Redesigning a minibinder for a Tautonia thioesterase domain-containing protein

The target is a thioesterase domain-containing protein from Tautonia: MERPEAPTPPTPGVPADVSDGGFWELLGMVPLPPARPGGPGRVSLRVGEQHLRSLGLMHGGVAAAMLDSFMGRAAFTGSPAGHHLVTVQLNVHFIRPARVGDTLIADGEIQHNGRRSAVVRSELRTDRGALIATGSGTFMHLPTGDGSVGPDRSGGGGSR

The starting binder is: HRWNEAEAEALAAEVKELMSAIARHAARAMGDVEHLEIDVSHRVHDDGSVTVTLVIRRRRLPQ

The predicted pose of the binder on its target:
């Protein structure tokens, strides 16, 4: 579960604009292989001082970003060729704060992944099992505009 | 440990900033920014937990 892997390239259609050389990469999110064969790839992050707000509490945007990234990557596995993915609904339920030194893992399950949309649920837990937050999201599969440059396969973890 | 009221509101505000960025990305990708409505809301629950929600929907014409 906690084996880190080399970072994979960003998946087209995931909300890459929010990670486009910017905020998400600075957060230090690392993809992990699925917890089970055939399952969605996971996202991990080690909480450091750079993630904190006052009083040692992790910034809520970090947790939300991890859940959105995980769910979008999972939903993208069902995107048709020549399509990309956008978030159109996101719900995050914050249960307890994370602390410096925690390793957080976002994981979950695709509830629906059709031709036009996907619904995913997620959980953010420490590597010792403590539940930090839960999430759900609705994503749309949208054509890339001309279709000639989009990914040729859906469901892949890596982009071509 | 739970957030007190001030901490819960700060948490919600932080998450709303992120969700606004996600919404901006989605609106650009949909190619119809001017005709979308973005709703970001939160609730602090009785047990001290916090929910924050983003919804993007097509703007409805006024009646």
């Amino acid at each position: 579960m906690e084996r880190p892997e080399a970072p994979t390239p960003p998946t087209p259609g995931v909300p890459a604009d929010v990670s486009d050389g910017g905020f998400w990469e600075l957060l230090g999110m690392v993809p992990l292989p699925p917890a089970r064969p055939g399952g969605p790839g996971r996202v991990s992050l080690r909480v450091g001082e750079q993630h904190l707000r006052s009083l040692g509490l992790m910034h809520g945007g970090v947790a939300a970003a991890m859940l959105d990234s995980f769910m979008g990557r999972a939903a993208f596995t069902g995107s048709p060729a020549g399509h990309h993915l956008v978030t159109v609904q996101l719900n995050v339920h914050f249960i307890r704060p994370a602390r410096v030194g925690d390793t957080l893992i976002a994981d979950g399950e695709i509830q629906h992944n059709g031709r036009r949309s996907a619904v995913v649920r997620s959980e953010l837990r420490t590597d010792r099992g403590a539940l930090i937050a839960t999430g759900s999201g609705t994503f749309m599969h949208l054509p890339t505009g001309d279709g000639s440059v989009g990914p040729d396969r859906s469901g892949g973890g890596g982009s071509r | 440990h739970r957030w007190n009221e001030a901490e819960a509101e700060a948490l919600a505000a932080e998450v709303k900033e992120l969700m606004s960025a996600i919404a901006r990305h989605a609106a650009r990708a949909m190619g119809d920014v001017e005709h979308l409505e973005i709703d970001v809301s939160h609730r602090v629950h009785d047990d001290g937990s916090v929910t924050v929600t983003l919804v993007i929907r097509r703007r409805r014409l006024p009646q």

Nothing here has been measured in a laboratory; all structures and effects on binding are computed predictions.

Round 1 makes E7→Q/L11→I/E14→T in the binder's helix. E7 rests on target L57, and L11 on target G60 and F94. E14 meets target H59, forms a salt bridge with R53 and hydrogen-bonds to the G60 backbone. All told, the variant is predicted to bind far more weakly. Q7 touches target L55 instead, I11 keeps only F94, and T14 only H59. Threonine, short and uncharged, probably cannot do glutamate's polar work, though any of the replacements may share the blame.

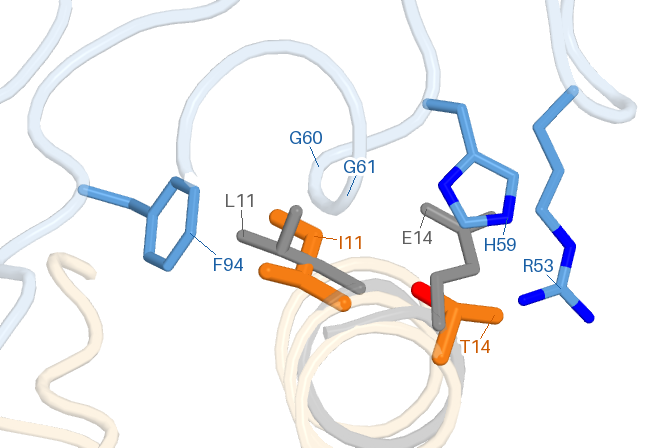
E14→T and L11→I, with old side chains gray, new ones orange, and target R53, H59, G60 and F94 blue. Here and below, any dashes link polar atoms that lie close in one sampled model; the description keeps to bonds found in a majority of the models.

Round 2 returns to the starting design for L11→F, at the leucine against target G60 and F94. The computed verdict is strongly destabilizing for binding. F11 keeps both partners, but binder W3 loses target F94 and I95, suggesting that the larger ring disturbs the packing nearby.

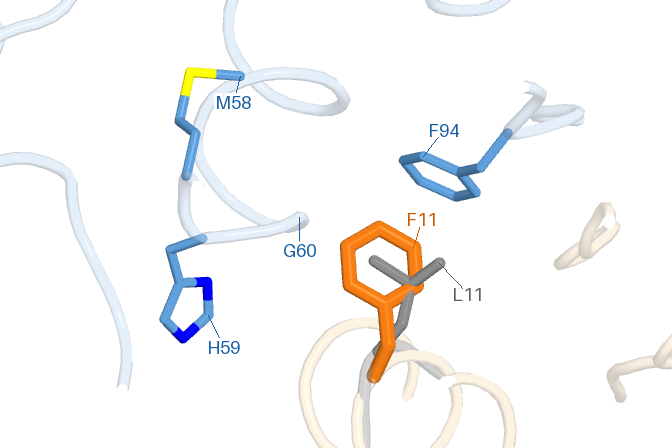
L11→F beside target G60 and F94.

Round 3 alters the binder's second strand by S49→T, where serine touches and hydrogen-bonds to target H93. The predicted grip tightens. Threonine keeps the hydrogen bond and now leans on target I95. Its branched side chain suits a strand and probably adds useful nonpolar surface while preserving the hydroxyl. This becomes the running best.

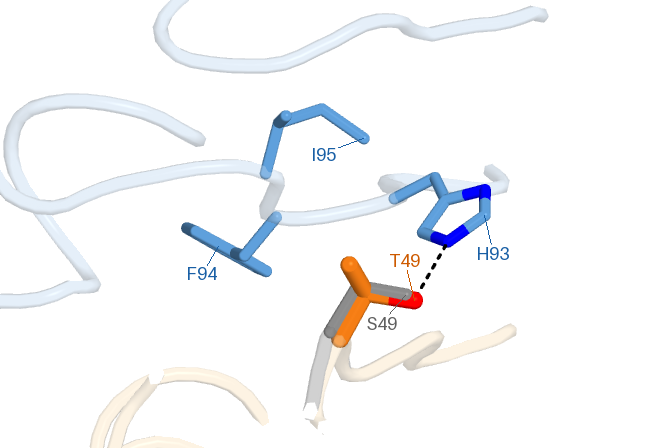
S49→T beside target H93, F94 and I95.

Round 4 tries M19→L, at a helix residue lying against target L90. The prediction is detrimental. Leucine still reaches L90, while binder H1 gains contacts with target I95, R96 and P97, and binder E7 leaves target L57. These changes do not clearly explain the loss.

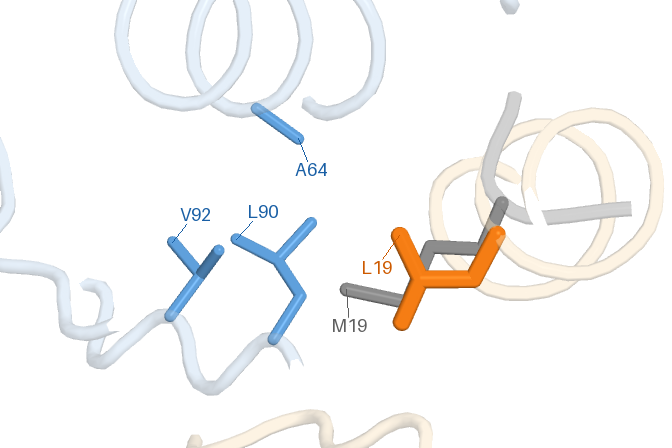
M19→L near target A64, L90 and V92.

Round 5 makes W3→I in the binder's opening loop, where tryptophan spreads across target F94, I95, R96 and P97. Overall, the variant is expected to bind more weakly. Isoleucine finds no lasting contact, so this patch seems to need the reach and broad face of the tryptophan ring.

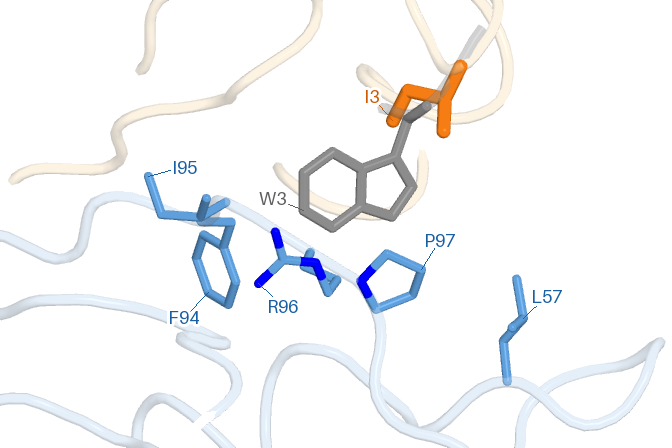
W3→I near target F94, I95, R96 and P97.

Round 6 brings H45→L to the binder's first strand, where histidine sits against target H93. The change is modelled as strongly destabilizing for binding. Leucine only grazes H93, and binder W3 loses target I95. The flat, polar histidine ring may offer a fit that leucine cannot copy.

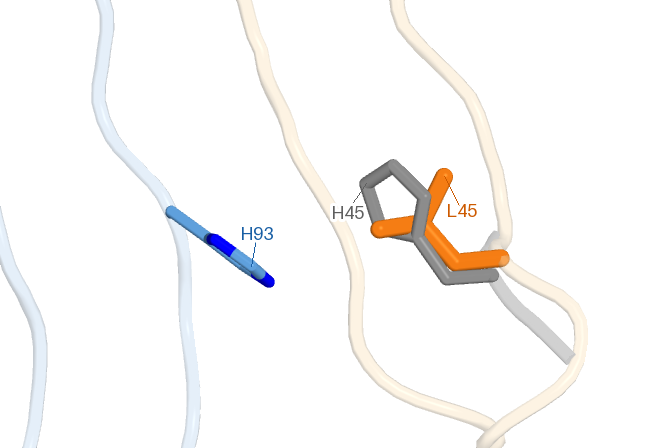
H45→L beside target H93.

Round 7 alters the helix by L11→N, replacing the leucine that rests on target F94. The predicted grip loosens greatly. Asparagine hardly reaches target G60 or F94, and binder H45 and T49 lose their hold on target H93. A small polar amide is probably a poor cover for the greasy F94 ring.

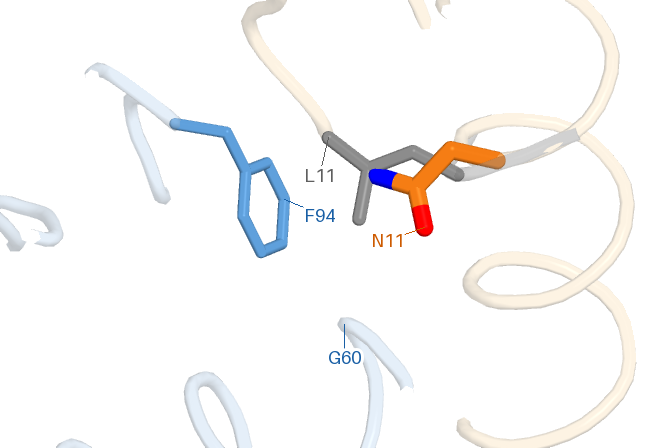
L11→N near target G60 and F94.

Round 8 tests L18→M, where the binder's helix meets G61, A64 and A65 of a target helix. The computed effect is inconsequential, and leucine stays. Methionine keeps G61 and A65 and exchanges A64 for target F23, apparently an even trade of nonpolar contacts.

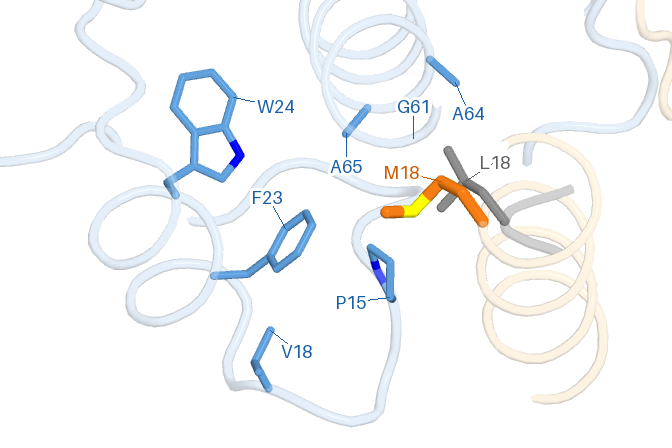
L18→M among target F23, G61, A64 and A65.

Round 9 makes L18→Y, replacing the same leucine on target G61, A64 and A65. On balance, predicted binding is about the same, and leucine again stays. Tyrosine touches target F23, A64, A65 and D68 and hydrogen-bonds to D68. That bond may merely repay the cost of taking water away from both polar groups.

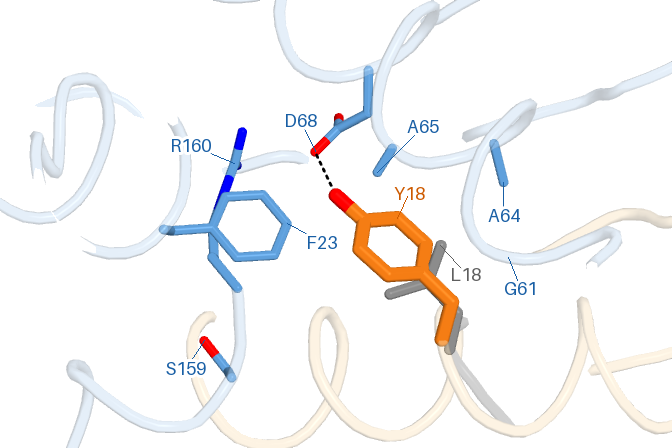
L18→Y among target F23, A64, A65 and D68.

Round 10 combines H1→F/W3→M/A21→E. In the binder's loop, H1 skims target I95, R96 and P97, while W3 covers these and F94; A21, in the helix, has no regular partner. The predicted verdict is destabilizing for binding. F1 settles on target P97, but neither M3 nor E21 holds a contact. Losing tryptophan is the likeliest cause, given round 5, though it is not isolated here.

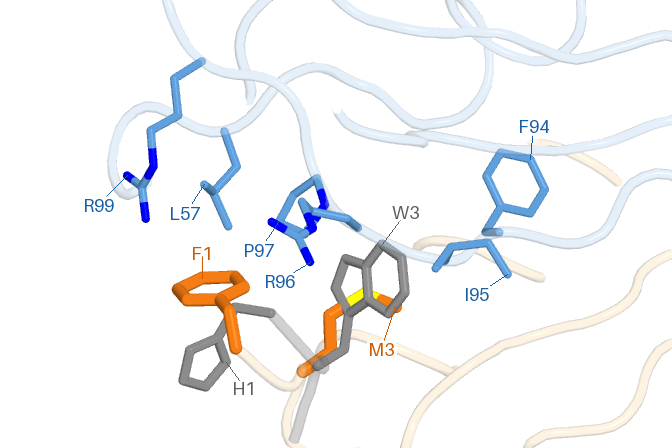
W3→M and H1→F near target F94, I95, R96 and P97.

Round 11 repeats L11→F, now with T49 present and the old leucine touching target F94. The modelled grip loosens sharply. F11 contacts target G60 and F94, but binder I22 loses target T87 and binder H45 loses target H93. As in round 2, extra bulk here seems to unsettle other parts of the interface.

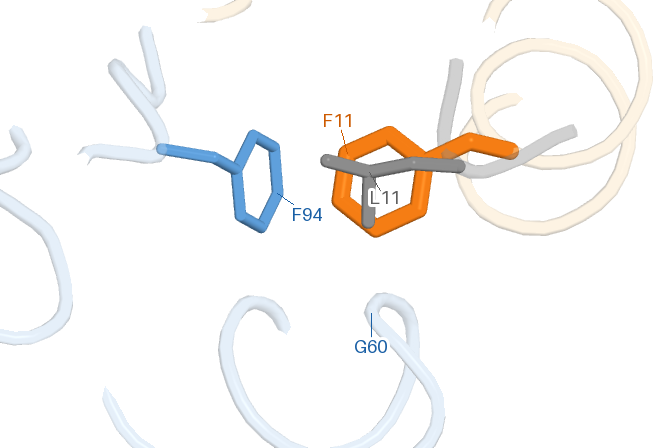
L11→F with target G60 and F94.

Round 12 tries A26→E, at a helix position that only brushes target V86 and T87. The prediction is beneficial. Glutamate has no stable partner, yet the binder shifts on the target: its V15 trades target G60 for A64, and its L18 trades target A64 for V62. The new seating may be responsible, although the contacts do not show why glutamate favors it. E26 joins T49 in the running best.

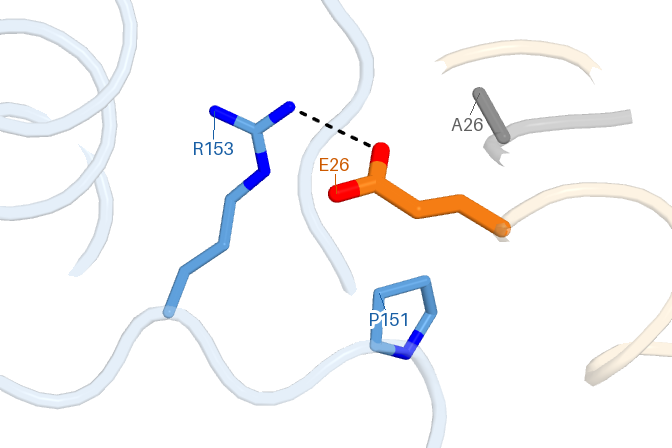
A26→E near target P151 and R153, with the old binder laid onto the new pose.

Round 13 makes V15→Y/L18→V/I56→V. In the helix, V15 touches target A64 and F94, and L18 touches target F23, L27, G61 and V62. In the second strand, I56 meets target T87 and pairs with the V88 backbone. Taken together, the replacements give far weaker predicted binding. The binder shifts, and Y15 leaves F94 for target L90 and V92, hydrogen-bonding to the L90 backbone. V18 loses L27 and V62, while V56 keeps its pairing. Disturbed helix packing is a plausible cause, but the effects cannot be separated.

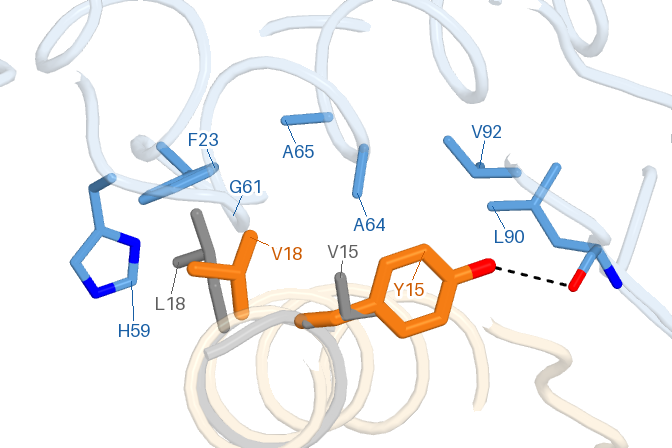
V15→Y and L18→V among target F23, G61, A64, L90 and V92.

Round 14 combines M19→A/E26→K/T51→L. Binder M19 now lies against target A64, A65, D68 and L90, E26 has no fixed partner, and T51, in the second strand, grazes target N91, V92 and H93. The set is computed to destabilize binding. In a shifted pose, K26 forms a salt bridge with target D20 and L51 rests on H93, but A19 loses all of methionine's contacts. That lost packing may outweigh the gains.

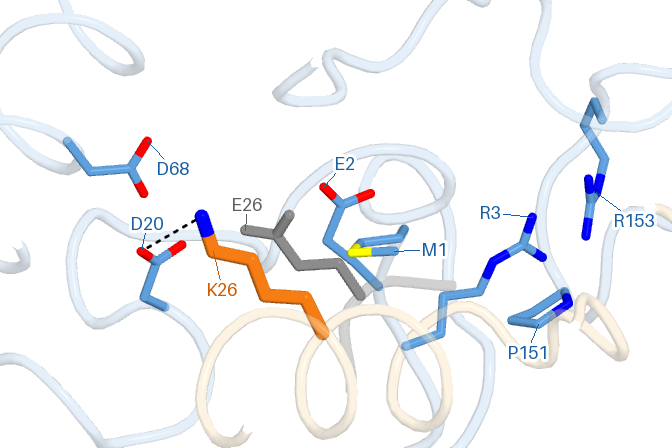
E26→K near target D20, D68, P151 and R153.

Round 15 alters the binder by L18→Y/H45→L/T51→M. Beforehand, L18 meets target F23, L27, G61 and V62, H45 meets target H93, and T51 skims target N91 to H93. The expected grip is much looser. The pose moves, Y18 again hydrogen-bonds to target D68, L45 touches H93, and M51 touches N91 and H93. Round 6 makes H45→L the main suspect; if so, simply touching H93 is not enough to substitute for histidine.

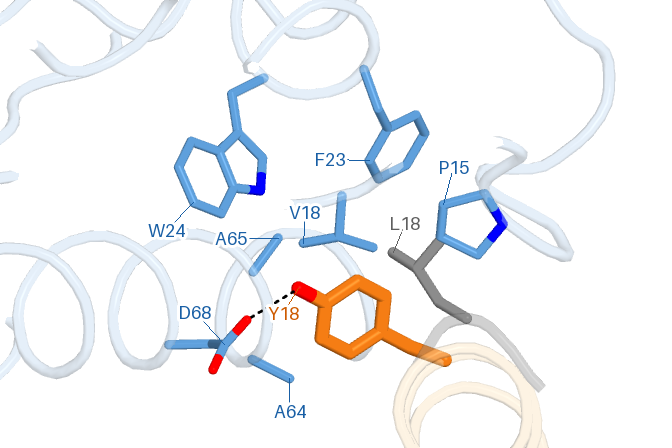
L18→Y beside target F23, A64, A65 and D68.

Round 16 tests A6→R/H35→F/R58→W. Neither A6 in the helix nor H35 in the first strand has a lasting target contact. R58, in the second strand, lies on target V86 and hydrogen-bonds to the T87 backbone. The modelled effect is beneficial. W58 keeps both interactions, while R6 and F35 remain without steady partners. Binder M30 gains target V86, and binder D32 hydrogen-bonds to target H84 and the G145 backbone. Tryptophan may suit nonpolar V86 better, but no single replacement can claim the credit. All three enter the running best.

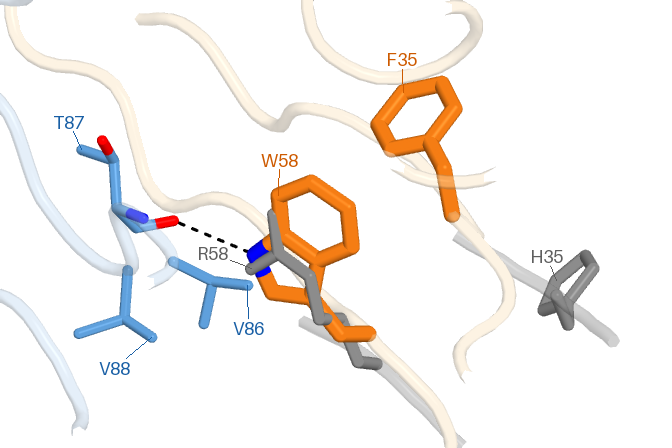
R58→W and H35→F, shown with target V86, T87 and V88.

Round 17 makes E26→Y, at the helix glutamate that lacks a regular partner. All told, the variant is predicted to bind about as well, so E26 stays. Tyrosine reaches target V18, H84, V86 and R160 and hydrogen-bonds to H84 and the L85 backbone, while binder M30 loses V86. More contacts need not mean a better design, and negative charge seems unnecessary at this position.

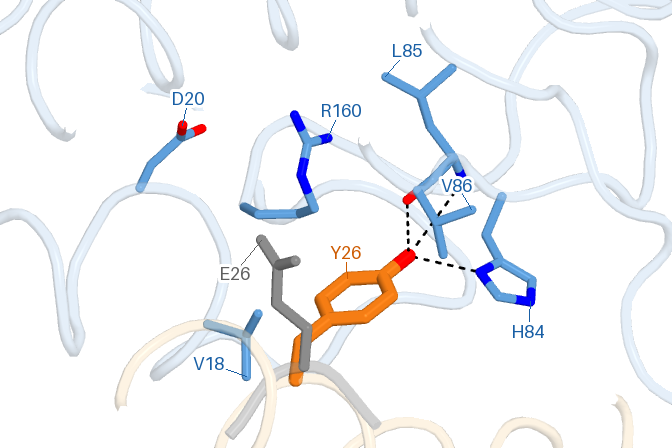
E26→Y among target V18, H84, L85, V86 and R160.

The best design carries A6→R/A26→E/H35→F/S49→T/R58→W and is predicted to bind far better than the start, through a confidently modelled interface: HRWNEREAEALAAEVKELMSAIARHEARAMGDVEFLEIDVSHRVHDDGTVTVTLVIRWRRLPQ

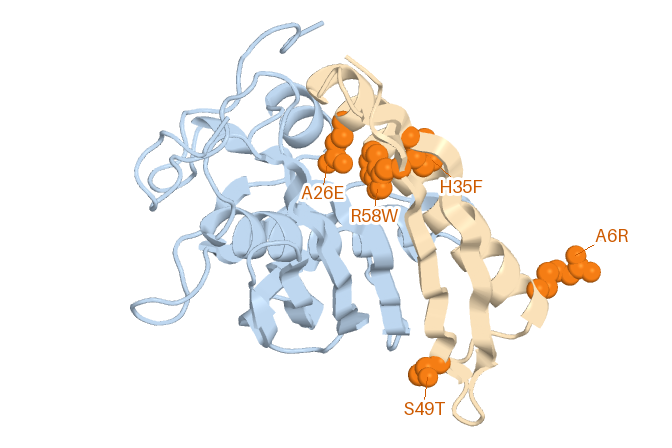
The final complex, with the target pale blue, the binder pale orange and side chains that differ from the start as orange spheres.

For this target, the predictions favor a binder that combines strand pairing with well-fitted nonpolar side chains. Binder V50, V52, L54 and I56 make backbone hydrogen bonds to target F94, V92, L90 and V88. Around target F94, the preferred binder residues are a broad tryptophan at 3 and a medium-sized leucine at 11, with histidine at 45 and threonine at 49 attending to target H93. Along the binder's helix, V15 and M19 supply packing, position 18 accepts leucine, methionine or tyrosine, and E14 and E17 provide polar bonds around target R53, H59 and G60. Glutamate or tyrosine serves at binder position 26, and W58 on target V86 is favored in company with R6 and F35.

The predictions argue against a bulky ring or small polar group at binder position 11, a smaller nonaromatic residue at 3, and leucine at 19 or 45. Combinations that shorten E14, L18 or M19 also fare poorly, even when they add a hydrogen bond or salt bridge elsewhere.